# Fitting a helical minibinder to an Amycolatopsis DUF1772 protein

The site on this DUF1772 domain-containing protein from Amycolatopsis posed a problem of mixed chemistry. Its helices presented aromatic and aliphatic side chains with polar and charged groups among them, bordered by loops. A binder had to cover the greasy surface without stranding polar groups away from water. All structures and binding effects described here came from computation rather than measurement.

Target sequence: MQVKTGRWARIATVGQAHWFFGNLYEAVVDVPRLTGDRSPGLLTSGSPARYFIPAAPATIASTALALTGSWRDGGDRRAIVTAAAGTAVATGITVHLVRSVNLPLLKEQPDRVRREELAKKWHRANLARLALLILVRFAFRRATADRR

Starting minibinder, 72 residues: MTPAQREAERLYAEFLAPLARLFIAGDDPGADPAEVDADVRIILDLNLSYLRWYLERDPAATDRYRERVRRL

The binder's first two helices made most of the interface, around the target's F21 and Y25, while the third reached target V28 and D30. Each mutant was built on the working design, the best sequence up to that point. All changes were in the binder.

## N to F at position 47

Phenylalanine at this helix 2 position reduced predicted binding. The asparagine had rested against target F21 and hydrogen-bonded to target Y51. The mutant could not be placed reliably, but a phenyl ring cannot make that side-chain bond, which may explain the loss. N47 stayed.

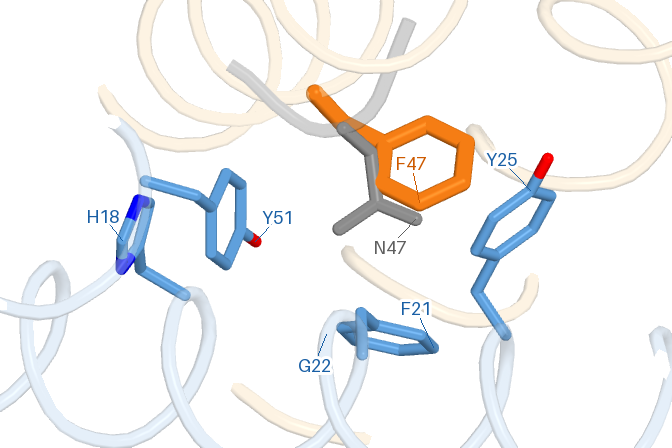
N to F at position 47, with the old side chain gray, the new one orange, and target residues including H18, F21 and Y51 blue. Each close-up shows one of several predicted models, with close polar atoms joined by dashes; the text goes by what most predictions agree on, which may be fewer bonds.

## I to Y at position 43

The tyrosine mutant was a poorer predicted binder and was set aside. Binder I43, on helix 2, had fitted among target V14, A17, H18 and F21. No dependable model of the new complex emerged; tyrosine was plausibly too bulky for that space.

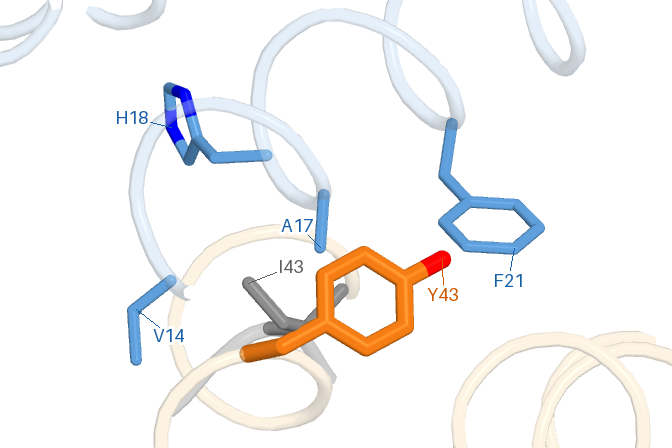
I to Y at position 43, beside target V14, A17, H18 and F21.

## F to N at position 23 and S to A at position 49

With these two changes, computed binding went down sharply, and neither was kept. Binder F23, on helix 1, had lain against target Q16, A17, F20, F21 and R137, whereas S49 had no consistent partner. The mutant's placement was uncertain. Trading a well-packed ring for a small amide seemed the likelier cause, though the changes were not separated.

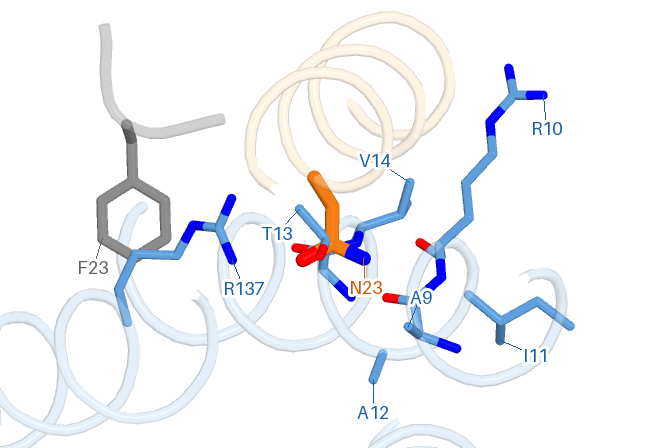
F to N at position 23, overlaid on the earlier design's pose, with target R10, T13, V14 and R137.

## L to F at position 16 and D to Y at position 58

This double mutant was predicted to bind more tightly and became the working design. On helix 1, F16 met target F21 as the leucine had. In the loop after helix 2, D58 had made no lasting contact, but Y58 lay against target L34 and T35. Binder W53 and R57 also gained hydrogen bonds to a target loop, while I43 lost touch with target H18 and F21. Either ring could have helped by burying more surface.

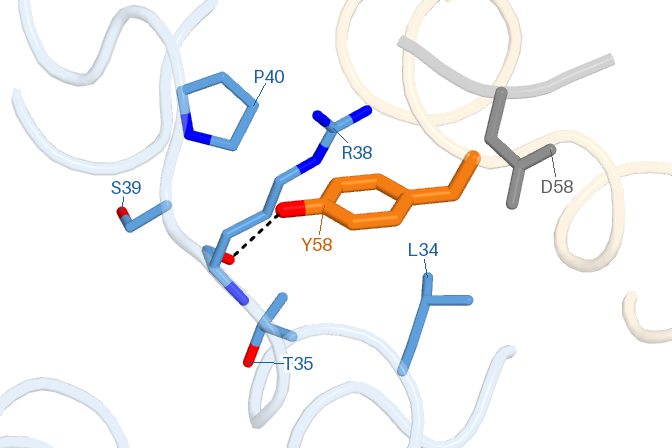
D to Y at position 58, near target L34, T35 and R38.

## Y to S at position 12 and Y to G at position 50

Replacing both tyrosines was predicted to destabilize the complex severely, so both stayed. Binder Y12 had leaned on target Y25. Binder Y50 had touched target Y25, P48, Y51 and their neighbors, and hydrogen-bonded to target E26. Lost aromatic packing was a reasonable explanation, but the mutant gave no trustworthy structure and the blame could not be divided.

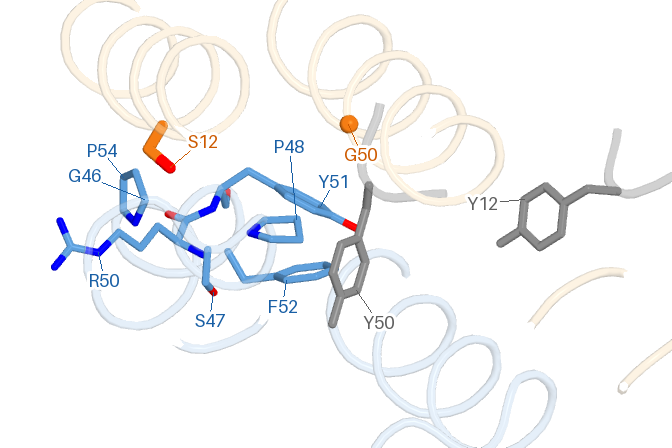
Y to G at position 50 and Y to S at position 12, with target S47, P48, Y51 and F52.

## N to L at position 47, W to L at 53, Y to N at 58 and V to K at 69

These four changes gave a far poorer predicted binder and were dropped. L47 touched target F21 but lacked the asparagine's hydrogen bond to target Y51. W53 had spread over the target loop from G41 to P48, while L53 reached only target Y51. N58 gave up target L34 and T35 and merely grazed S39 and P40. Binder position 69 remained off the interface. Several losses probably added up.

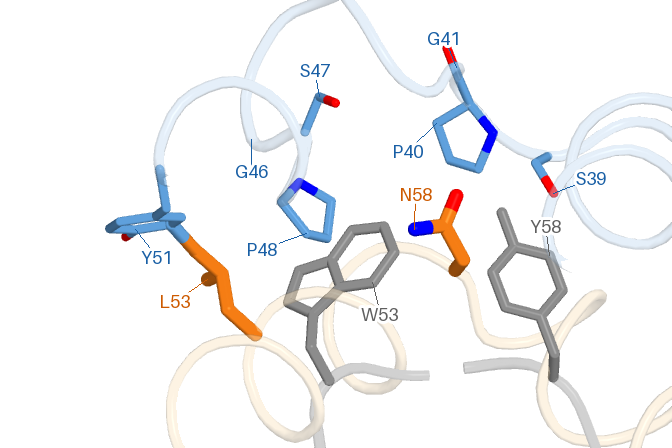
W to L at position 53 and Y to N at position 58, with target S39, P40, P48 and Y51.

## I to R at position 24 and A to L at position 61

Predicted binding was greatly reduced by this pair, and neither was retained. Binder I24 had touched target T13, with its backbone bonded to target R137, and A61 on helix 3 had sat against target L34. The mutant's orientation was unresolved. The new arginine might have repelled target R137, or the leucine might have crowded target L34.

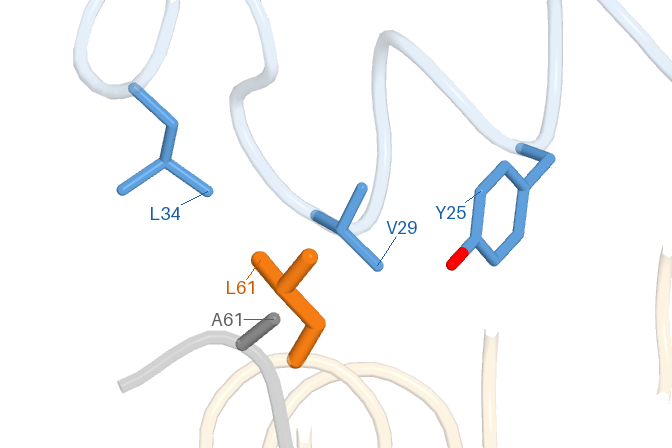
A to L at position 61, near target Y25, V29 and L34.

## L to P at position 46 and W to Y at position 53

These helix 2 changes left predicted binding essentially unchanged, and the working design stood. P46 kept the leucine's contact with target H18 and added target Y51. Y53, like the tryptophan, covered target G46 through P48 and bonded to the backbone of target G41. Proline usually strains a helix, but the largely preserved contacts may explain why no net penalty appeared.

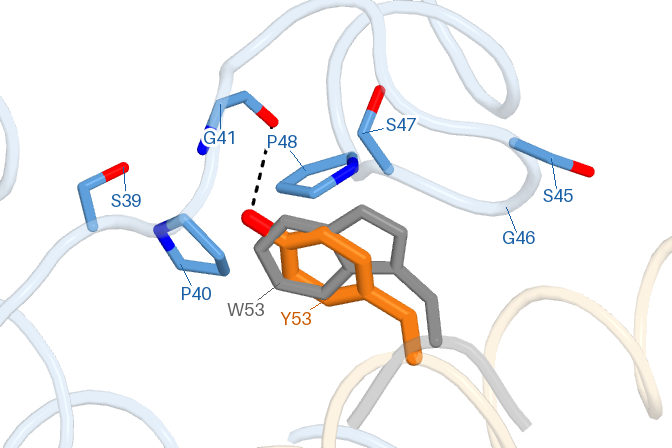
W to Y at position 53, beside target P40, G41, G46, S47 and P48.

## F to V at position 15, L to M at 19, I to V at 43 and Y to G at 50

Computed binding went up with these four changes, and all were carried forward. Position 15 stayed out of the interface, M19 still met target F21, and V43 still met target V14 and A17. G50 only brushed target Y25 and P48, giving up the tyrosine's broad packing and its bond to target E26.

Elsewhere, binder F16 reached target L24 and binder I24 regained target A17, but W53 and R57 lost their hydrogen bonds to the target loop. These contacts did not readily explain the gain. Glycine was evidently tolerable at 50 in this company, which shifted suspicion for the earlier double-tyrosine loss toward position 12.

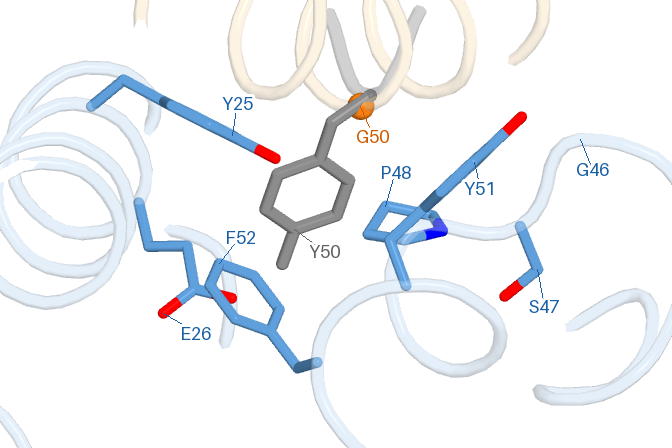
Y to G at position 50, with target Y25, E26, P48, Y51 and F52.

## A to E at position 4 and I to L at position 42

This mutant was predicted to bind about as well as the working design and was not adopted. Neither residue at position 4 engaged the target. On helix 2, L42 settled against target V14, which the isoleucine had only skimmed, apparently too small a difference to matter.

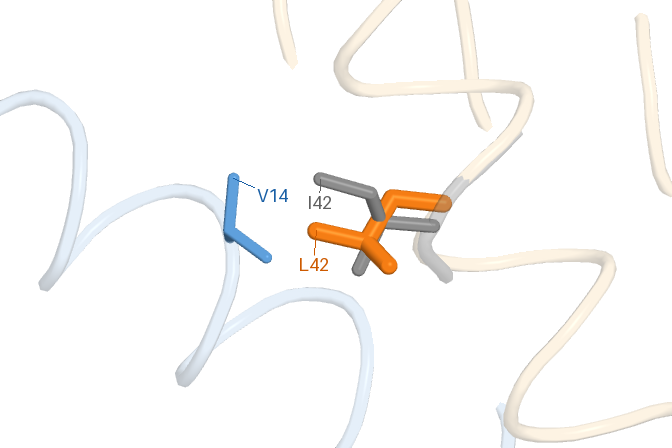
I to L at position 42, next to target V14.

## V to L at position 43, L to I at 46, Y to F at 54 and R to S at 68

This combination was predicted to bind far more weakly and was discarded. L43 exchanged target V14 for H18, which position 46 continued to touch. F54 kept target Y25 but lost the tyrosine's contacts with target V31 and P48. On helix 3, R68 had hydrogen-bonded to the backbone of target V28, which the short S68 scarcely reached. The damage may have been spread over both helices.

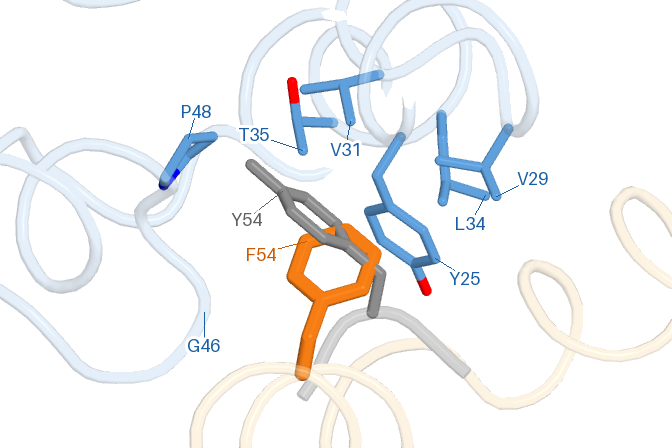
Y to F at position 54, among target Y25, V31, L34 and P48.

## F to L at positions 16 and 23

Leucines at both helix 1 positions reduced predicted binding, so the rings stayed. Binder F16 had spanned target F21, L24 and Y25; L16 held only F21. L23 kept much of the phenylalanine's site and added a backbone hydrogen bond to target R141, but lost target Q16 and I134. The smaller side chains appeared to cover too little surface, at one position or both.

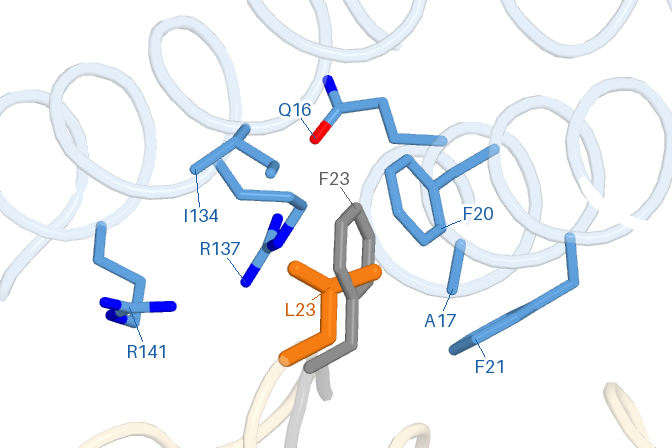
F to L at position 23, with target Q16, F20, F21, I134 and R137.

## F to S at position 23 and G to I at position 50

Computed binding fell steeply with this pair, which was not kept. Serine could hardly replace the packing of binder F23 around target F20, F21 and R137, and isoleucine added bulk near target Y25 and P48. With no reliable model, neither effect could be confirmed, but a small polar residue at 23 had again accompanied a large loss.

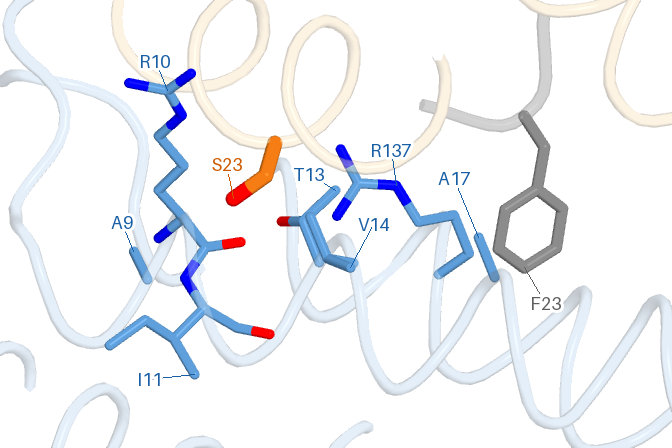
F to S at position 23, overlaid on the earlier design's pose, with target T13, V14, A17 and R137.

## D to K at position 39 and Y to F at position 65

Together these changes were predicted to stabilize the complex, and both entered the working design. K39 on helix 2 still touched target R10 and V14, though without the aspartate's salt bridge to R10. On helix 3, F65 kept the tyrosine's contacts with target V28 and V29 and added target Y25. Better nonpolar packing might have outweighed the lost charge pair.

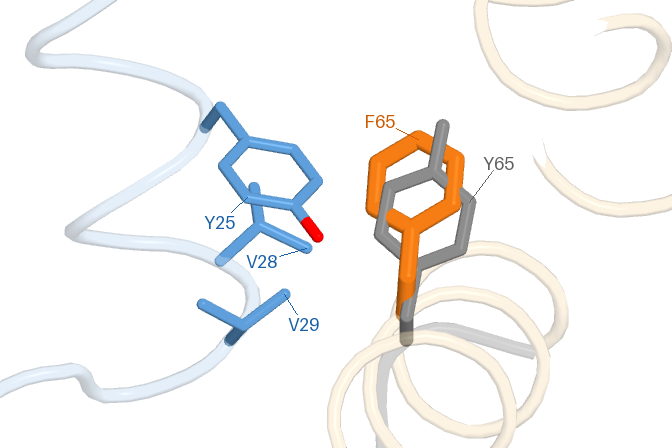
Y to F at position 65, beside target Y25, V28 and V29.

## Y to S at position 12, F to Y at 16, A to K at 20 and E to K at 35

The mutant carrying all four was a much poorer predicted binder and went no further. S12 hardly reached target Y25, where the tyrosine had rested. Y16 and K20 lost their predecessors' hold on target F21, and K35 lost the glutamate's faint contact with target R10. Helix 1 seemed to have partly disengaged as its face became more polar, despite a new hydrogen bond from binder D27 to target T13.

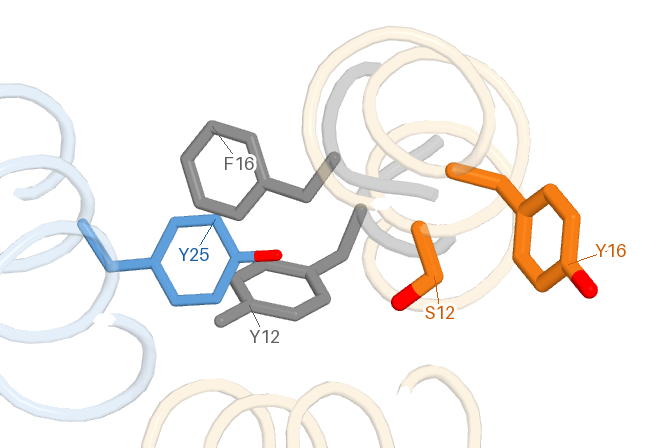
F to Y at position 16 and Y to S at position 12, with the old binder overlaid on the new pose near target Y25.

## F to Y at position 65

Restoring tyrosine alone reduced predicted binding, and F65 stayed. Both rings touched target Y25, V28 and V29, so the partners did not explain the difference. The likely cost was placing a hydroxyl in largely nonpolar surroundings. This single change supported phenylalanine as the helpful half of the earlier pair.

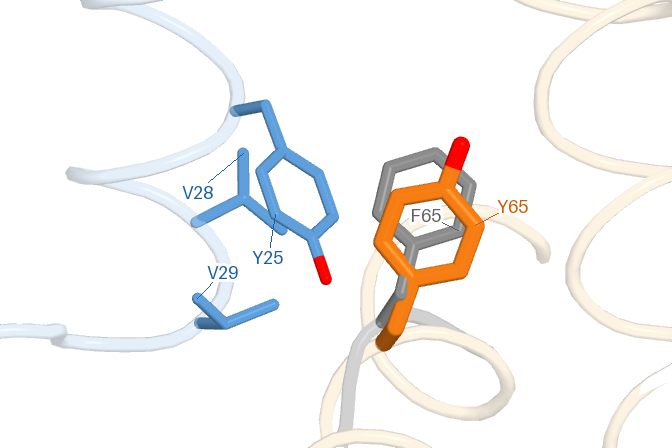
F to Y at position 65, beside target Y25, V28 and V29.

## K to D at position 39

Restoring aspartate alone improved predicted binding, and the change was kept. Like the lysine, D39 lay against target R10 and V14, but it also re-formed the salt bridge with R10. The backbone of binder F23 gained a hydrogen bond to target R141 as well. An acid plausibly suited the neighboring arginine better, and the lysine had apparently been carried along by F65.

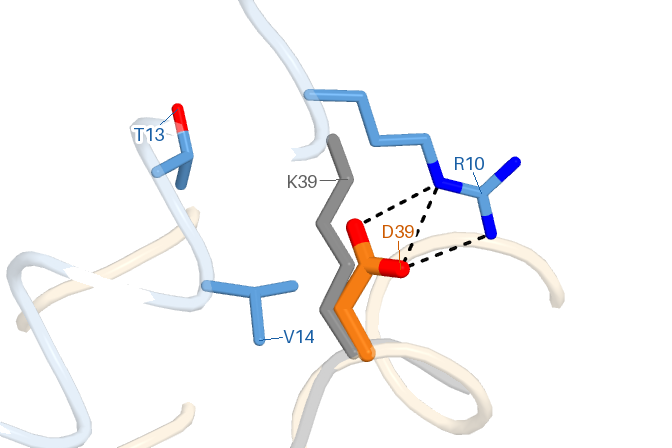
K to D at position 39, near target R10, T13 and V14.

## The resulting design

That last mutant was the best of the series and a far better predicted binder than the start. It differed from the start by V15, F16, M19, V43, G50, Y58 and F65.

Final sequence: MTPAQREAERLYAEVFAPMARLFIAGDDPGADPAEVDADVRIVLDLNLSGLRWYLERYPAATDRFRERVRRL

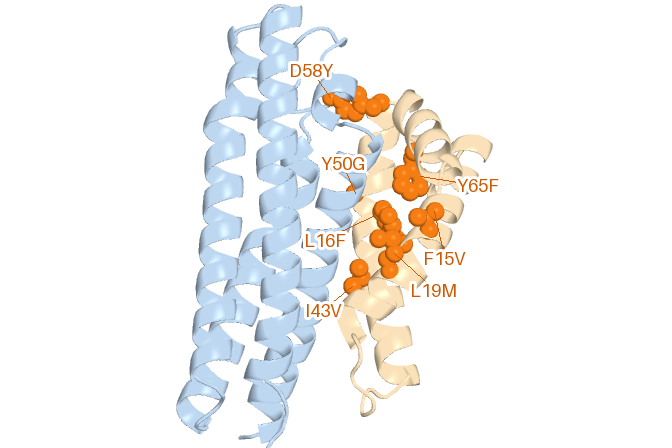
The whole final complex, with the target pale blue, the binder pale orange, and side chains that differ from the start as orange spheres.

## What this target wanted from a binder

The predictions favored an aromatic, largely nonpolar face on helix 1. Binder Y12, F16, M19 and A20 covered the patch around target F21 and Y25, while F23 filled the site beside target F20 and R137, with I24 alongside. Mutants that shrank these rings or added charge to this face were predicted to bind more weakly, although each carried more than one change.

On helix 2, the predictions favored an acid at 39 facing target R10, a compact aliphatic residue at 43 against target V14 and A17, and asparagine at 47 near target H18 and Y51. Single changes argued against lysine at 39, tyrosine at 43 and phenylalanine at 47. Proline at 46, glycine at 50 and tyrosine at 53 were tolerated in particular combinations.

Toward the binder's C terminus, the best modelled complex placed Y54 against target V31, Y58 over target L34 and T35, R64 in a salt bridge with target D30, and R68 on the backbone of target V28, though none was tested alone. The clearest predicted preference there was at position 65, where the surface formed by target Y25, V28 and V29 favored a phenyl ring without a hydroxyl.